# Side-chain swaps in a nanobody designed against a Hyphomicrobiales response regulator

The target is a response regulator from Hyphomicrobiales, possibly a single domain of it.

Target sequence: MDRTGSDSRPDDLKDRRVLIVEDEFFIAEDIAQAVQLLGGSVLGPVGDLSDALAMIARTPPDLAVLDINLSGEMVFPAAEELRRRGIPFVFQTGYSGGQLPAGPFATVPCWSKPYDVHELSRMLARMAE

Starting nanobody, numbered sequentially along the chain: QVQLAESGGGLVQAGGSLRLSCAASGRTSSLSAVGWFRQAPGKERDFVAGILLKTGTTYYADSVKGRFTITRDNYKNTLYLQMDSLKPEDTAVYYCKGRVKYDGSGTPEEVWGQGTLVTVSS

The predicted pose of the binder on its target:
């Protein structure tokens, strides 16, 4: 019998290292808190492409949340490196719209930037399934 | 349950420097993030800089990158904003804002300090 309530649970990310690539302070903090609430570990957060690539190389994550547009710099080189390594990830987009994923990333989930920790927790739990 | 108090504001010439302090008291371990905001006359409060306390990651608004630096003294529960190369457009009341750790219920709580005035004269 399934439990009633949320799809996320405190252990859903236990022992998982989650890379967060996000250049906006409040969004990065919201995602980090959601990861920690689910028992996961945060890598970063990092706010630009070069730091993201360095983090992937130094400490490969178990999964990642990628903001597509990092103050005018696109995250796709980091997404390509994660894909090459078989590391699951999702994209986030800004409210005003950025470049949408195409080509090898067309099937990667893409989420509008959430402002609600419950929505973030549900998204992260689904990623870990 | 947590209080924030800013200090260090004042009058400074363009090109000068100031260091602001944000001292936390009460249940300071409940904070997850602390940020600086500023409000110029007739404008809304704008983000200036912030720090995620667990990871130490810092963020800066584009208008202050390279000029402002966050540091902290965990022993004193105090966050500092070092402001260098000040410009007249940096004139504002500066506030620190804390976010309380989210425990899985409700909306994350926020707390503001009282503000400290920075005036940069040309």
């Amino acid at each position: 019998m399934d439990r009633t309530g949320s799809d996320s649970r405190p252990d859903d990310l236990k022992d998982r290292r989650v890379l967060i690539v996000e250049d906006e302070f409040f969004i990065a903090e919201d995602i980090a808190q959601a990861v920690q609430l689910l028992g996961g570990s945060v890598l970063g957060p990092v706010g630009d492409l070069s730091d993201a690539l360095a983090m992937i190389a130094r400490t490969p994550p178990d999964l990642a949340v990628l903001d597509i547009n990092l103050s005018g710099e696109m995250v796709f080189p980091a997404a390509e490196e994660l894909r090459r390594r078989g590391i699951p990830f999702v994209f986030q987009t800004g409210y005003s719209g950025g470049q949408l994923p195409a080509g090898p990333f067309a099937t990667v989930p893409c989420w509008s930037k959430p402002y609600d920790v419950h929505e973030l927790s549900r998204m992260l739990a689904r990623m870990a399934e | 349950q947590v209080q924030l108090a800013e200090s260090g504001g004042g009058l400074v010439q363009a090109g000068g420097s100031l260091r602001l302090s944000c001292a936390a008291s009460g249940r300071t371990s409940s904070l997850s993030a602390v940020g600086w905001f500023r409000q110029a006359p007739g404008k809304e409060r704008d983000f200036v800089a912030g720090i995620l306390l667990k990871t130490g990651t810092t963020y800066y608004a584009d208008s202050v990158k390279g000029r402002f630096t966050i540091t902290r003294d965990n022993y004193k529960n105090t966050l500092y904003l070092q402001m260098d190369s000040l410009k007249p457009e940096d004139t504002a009341v500066y506030y620190c804002k804390g976010r309380v750790k989210y425990d899985g219920s409700g909306t994350p709580e926020e707390v503001w300090g009282q503000g400290t005035l920075v005036t940069v004269s040309s």

All structures and binding effects here are computed, not measured, and may be mistaken.

## CDR3 and CDR1 at the target's helices

The G104S mutant comes out behind the starting design in the prediction. Gly104, in the binder's CDR3, only grazes target Leu37 and His118, and serine keeps just the marginal contact with Leu37. The larger change is at nearby binder Tyr102, which loses its backbone hydrogen bond to Gln33, its packing on Val117 and its hydrogen bond to His118. Binder Lys101 newly rests against Gln33, apparently without compensating. Glycine may permit a loop shape that holds Tyr102 in place.

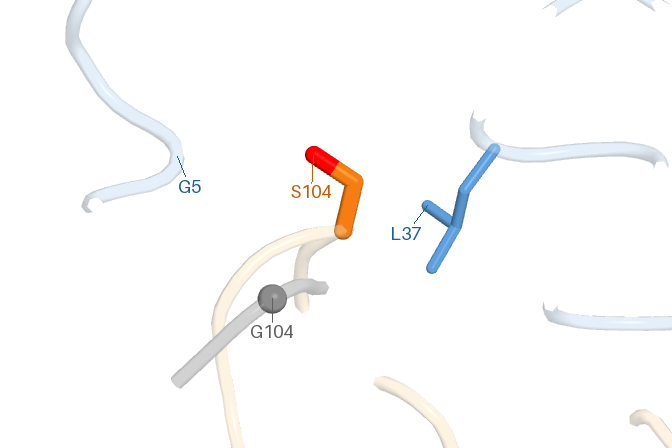
G104S near target Gly5 and Leu37, with the old binder overlaid on the new pose, the old side chain in gray, the new one in orange and target residues in blue. Here and below, any dashes link polar atoms that lie close in one sampled model; a bond that most other predictions lack is treated as absent in the text.

S32R, in CDR1, is predicted to be strongly deleterious. Binder Ser32 hydrogen-bonds to target Glu29 and Gln33, whereas the arginine mutant cannot be placed on the target with confidence. A positive charge might seem to suit Glu29, but arginine is probably too long for a spot that serine reaches so closely.

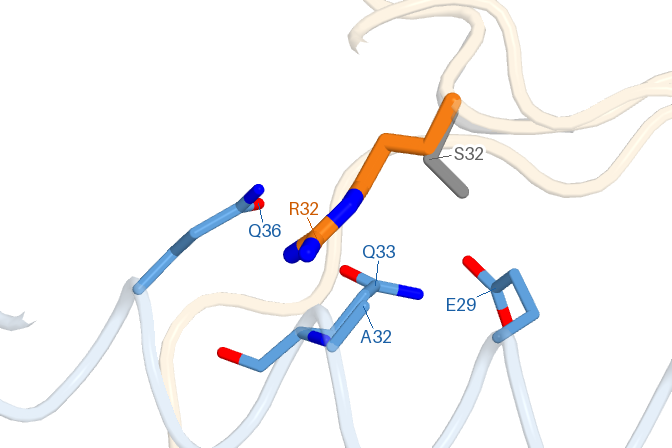
S32R overlaid on the earlier design's pose, with target Glu29, Ala32, Gln33 and Gln36.

R99F is expected to reduce affinity sharply. Arg99, in the binder's CDR3, forms salt bridges with target Glu29 and Asp30, and phenylalanine leaves no reliable binding pose. An aromatic ring cannot pair with either carboxylate, so this acidic patch likely needs a positive partner.

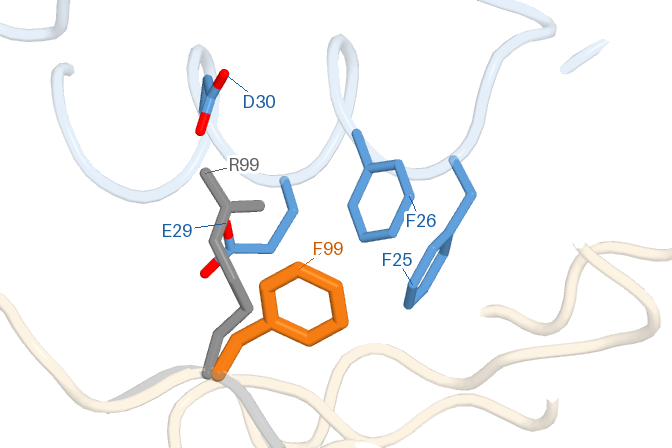
R99F overlaid on the earlier design's pose, with target Phe25, Phe26, Glu29 and Asp30.

## CDR2 and the target's loops

With T57F, the modelled interaction gets weaker. Thr57, in the binder's CDR2, lies against target Pro45, and phenylalanine extends that contact to Gly44 and Met55. Touching more of the target brings no advantage here, perhaps because the ring offers no hydrogen bond to the loop's exposed backbone.

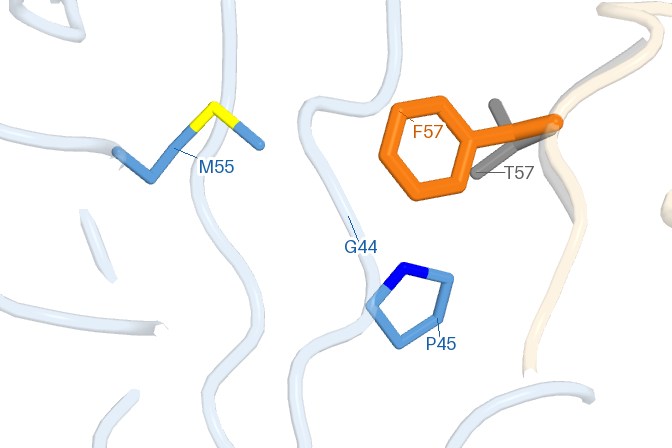
T57F with target Gly44, Pro45 and Met55, the old binder overlaid on the new pose.

T57S comes out ahead in the prediction. Where threonine packs on target Pro45, serine hydrogen-bonds to the backbone of both Gly44 and Pro45. Binder Thr55 also gains a hydrogen bond to the Gly44 backbone, and binder Tyr102 now packs against Gln33. Removing the methyl group plausibly lets the hydroxyl, and CDR2 with it, settle against the target's main chain. This mutant replaces the starting design as the incumbent, the best design so far and the basis for further swaps.

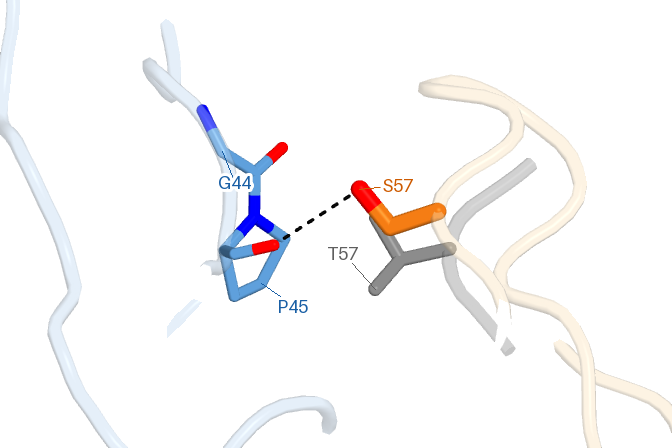
T57S beside target Gly44 and Pro45.

The Y59R mutant is a much poorer predicted binder than the incumbent. Tyr59, in the binder's CDR2, hydrogen-bonds to the backbone of target Glu22 and lies against Asp23, Glu24, Phe25, Ala28 and Pro45. Arginine bonds to the backbones of Glu22 and Asp23, but its packing shrinks to Asp23 and Phe25. Elsewhere, binder Ser32 and Ala33 lose their contacts with Glu29, Ala33 touches Phe26, and binder Leu52 leaves Pro45. Despite the surrounding acids, the site seems to favor a broad ring over a positive charge.

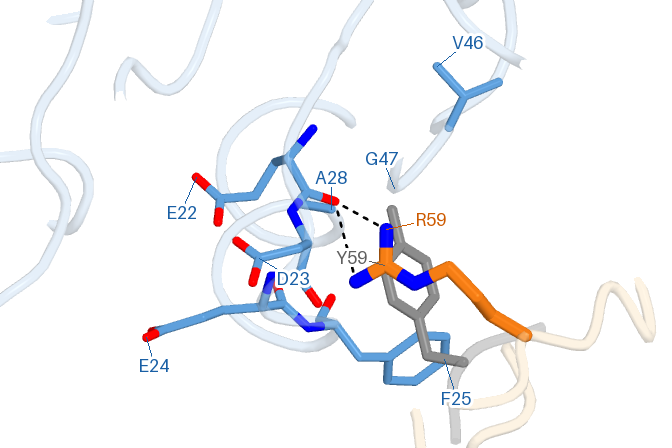
Y59R with target Glu22, Asp23, Glu24, Phe25, Ala28, Val46 and Gly47.

## Loop positions across the interface

G104Y falls far behind in the prediction. The binder's glycine makes only glancing contact with target Leu37 and His118, and tyrosine does no more than brush Ser6 and His118. These contacts do not explain so large a loss. Since both serine and tyrosine fare worse, CDR3 may rely on the backbone freedom of glycine.

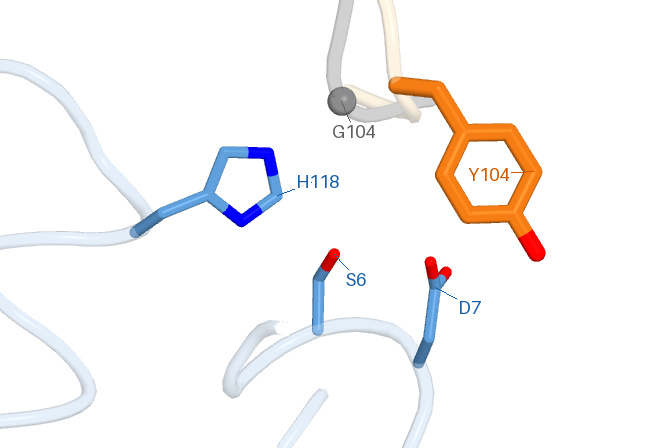
G104Y near target Ser6, Asp7 and His118, with the old binder overlaid on the new pose.

The modelled interaction gets much weaker with S57I. Binder Ser57's hydrogen bonds to the Gly44 and Pro45 backbone disappear, and isoleucine finds no lasting contact with the target. The binder shifts, its Thr55 loses both Val42 and Gly44, and its Arg99 loses the salt bridge to Glu29. Together with the threonine and phenylalanine results, this suggests that position 57 suits a small, unbranched hydrogen-bond donor.

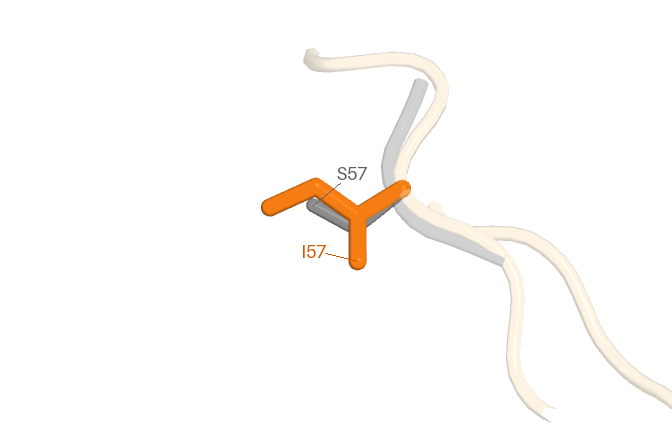
S57I with the old binder overlaid on the new pose, where no target residue is near enough to be drawn.

S32D is expected to reduce affinity greatly. In place of binder Ser32's hydrogen bonds to target Glu29 and Gln33, aspartate would bring one carboxylate up to another, and no dependable pose emerges. Repulsion is a likely cause, although the arginine result shows that the opposite charge is no remedy. Of the side chains compared here, the small, neutral one fares best.

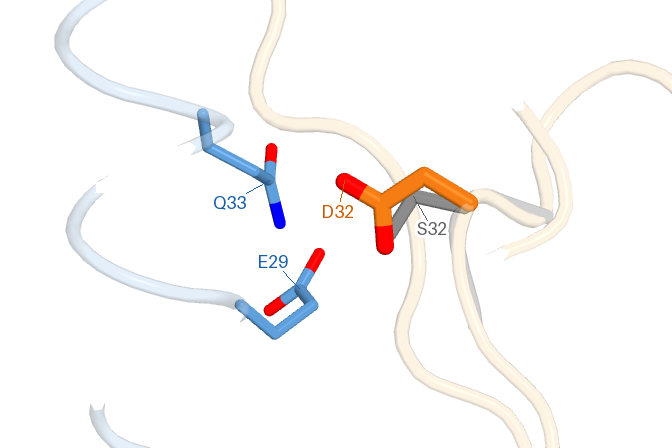
S32D overlaid on the earlier design's pose, with target Glu29 and Gln33.

Y59V is predicted to be highly deleterious, and its placement on the target is uncertain. Valine has no hydroxyl to repeat binder Tyr59's bond to the Glu22 backbone, and it is probably too short to span the surface from Asp23 to Pro45. Arginine offers polar reach and valine some hydrophobicity, but the site appears to need tyrosine's combination of the two.

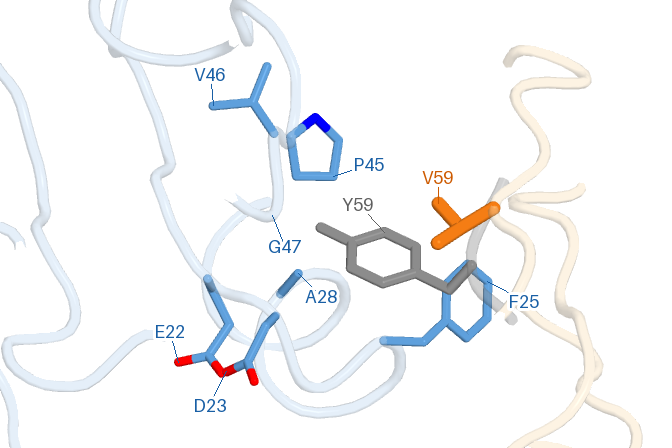
Y59V with target Glu22, Asp23, Phe25, Ala28, Pro45, Val46 and Gly47.

The T55D mutant also comes out far behind in the prediction. Thr55, in the binder's CDR2, packs against target Val42 and hydrogen-bonds to the Gly44 backbone, while aspartate yields no convincing complex. A carboxylate cannot donate a hydrogen bond as a hydroxyl does, and its charge is likely a poor match for the nonpolar valine.

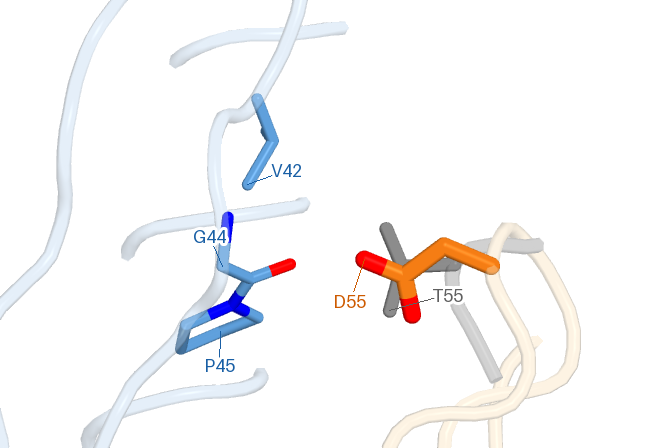
T55D overlaid on the earlier design's pose, with target Val42, Gly44 and Pro45.

## CDR2 between the Glu29 helix and the Pro45 loop

L52I is predicted to be beneficial. Binder Leu52 packs against target Phe25, Glu29 and Pro45. Isoleucine retains only the latter two, and binder Tyr102 gives up its packing on Gln33. The contacts therefore do not account for the gain, which may reflect a subtler difference in fit. The mutant becomes the incumbent, carrying Ile52 along with Ser57.

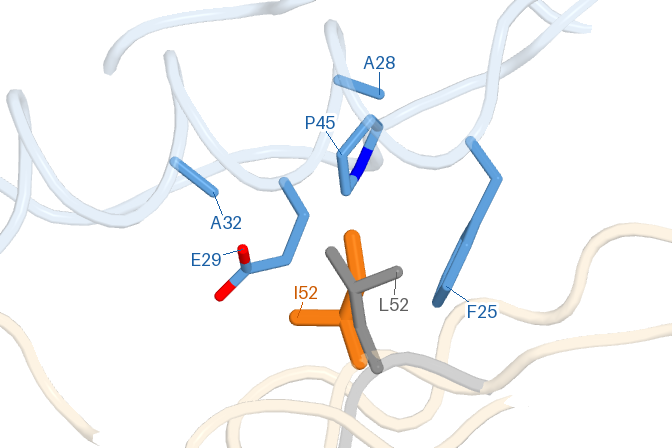
L52I among target Phe25, Ala28, Glu29, Ala32 and Pro45.

I52V makes a far poorer predicted binder. Whereas isoleucine touches target Glu29 and Pro45, valine touches Phe25 and Glu29, and the binder changes position. Its Thr55 comes away from Val42 and Gly44, and its Ser32 loses the hydrogen bond to Glu29. New contacts, from binder Ala33 to Phe26 and from binder Tyr102 and Pro108 to Tyr115, do not offset this. One carbon shorter, valine seems unable to bridge the helix and the Pro45 loop.

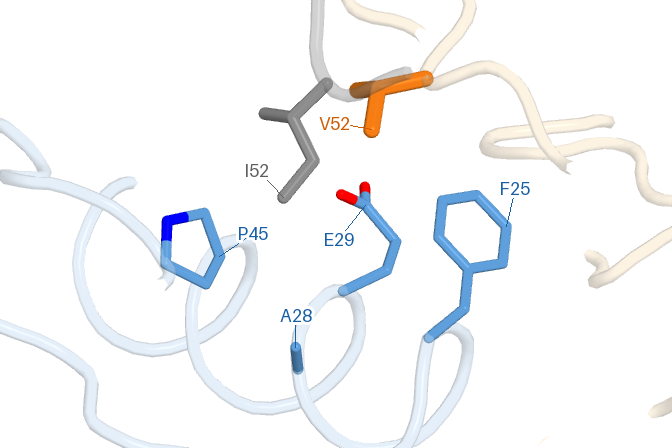
I52V with target Phe25, Ala28, Glu29 and Pro45.

With T55S, the modelled interaction weakens considerably. Serine preserves the binder's hydrogen bond to the target Gly44 backbone but loses threonine's packing on Val42. The methyl group may supply useful nonpolar contact or steady the CDR2 turn. The same threonine-to-serine swap thus has opposite predicted effects at positions 55 and 57.

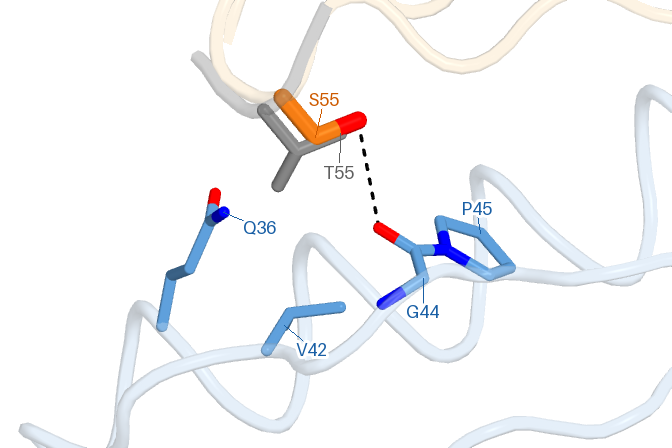
T55S with target Gln36, Val42, Gly44 and Pro45.

I52F is expected to enhance affinity. Phenylalanine keeps isoleucine's contacts with target Glu29 and Pro45 and adds Phe25, Ala28 and Ala32, apparently filling the largely nonpolar space between helix and loop. Binder Lys97 gains a salt bridge to Glu29, and binder Arg99 now packs on and hydrogen-bonds to Gln33. Binder Ser32 loses both its hydrogen bonds and Thr55 loses its packing on Val42, so those particular contacts are dispensable in this setting. The mutant becomes the incumbent.

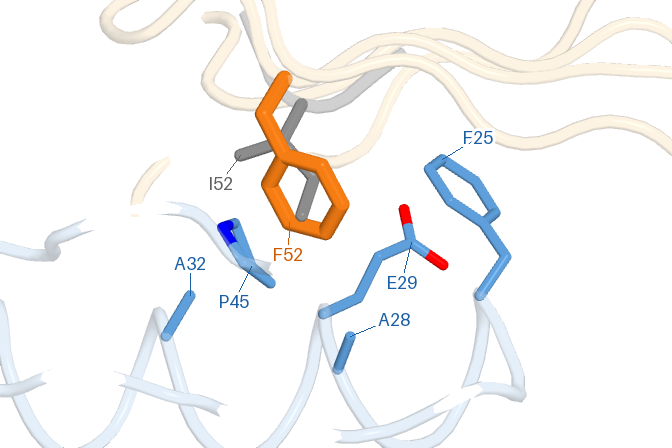
I52F among target Phe25, Ala28, Glu29, Ala32 and Pro45.

## The interface as a whole

The best design overall is L52F/T57S. It comes out far ahead of the starting nanobody in the prediction, and its interface is modelled with confidence.

Final sequence: QVQLAESGGGLVQAGGSLRLSCAASGRTSSLSAVGWFRQAPGKERDFVAGIFLKTGSTYYADSVKGRFTITRDNYKNTLYLQMDSLKPEDTAVYYCKGRVKYDGSGTPEEVWGQGTLVTVSS

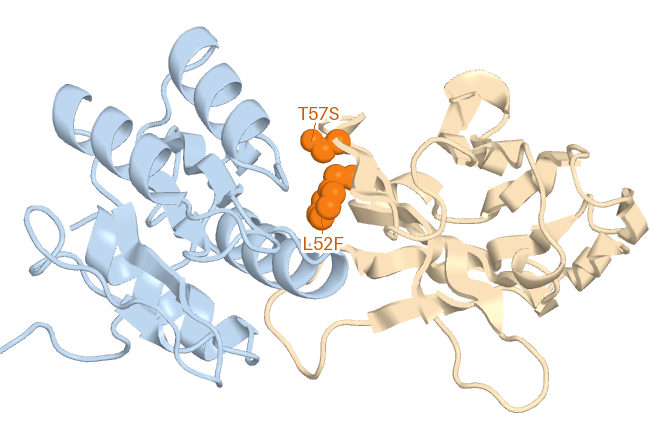
The final complex, with the target in pale blue, the binder in pale orange and the side chains that differ from the start as orange spheres.

The predictions favor a binder that covers the nonpolar surface around target Phe25, Ala28, Ala32 and Pro45 with aromatic rings. Phenylalanine does best at binder position 52, and Tyr59 combines packing with a hydrogen bond to the Glu22 backbone. Framework Phe37 and Phe47 cover target Phe26 and Phe25, respectively, though neither is tested by a swap. Along the Gly44–Pro45 backbone, the preference is for small hydroxyl side chains, specifically threonine at 55 and serine at 57.

The acidic pair Glu29 and Asp30 favors positive partners, supplied by binder Arg99 with support from Lys97. Binder Glu110 sits near the like-charged Glu29, with untested consequences. Binder Tyr102 reaches Gln33, Leu37, Val117 and His118, and the models favor keeping glycine nearby at 104.

The changes to avoid, on these predictions, are a charge of either sign at 32, shortening 52 to valine, aspartate or serine at 55, hydrophobic bulk at 57, and loss of the ring at 59 or the positive charge at 99.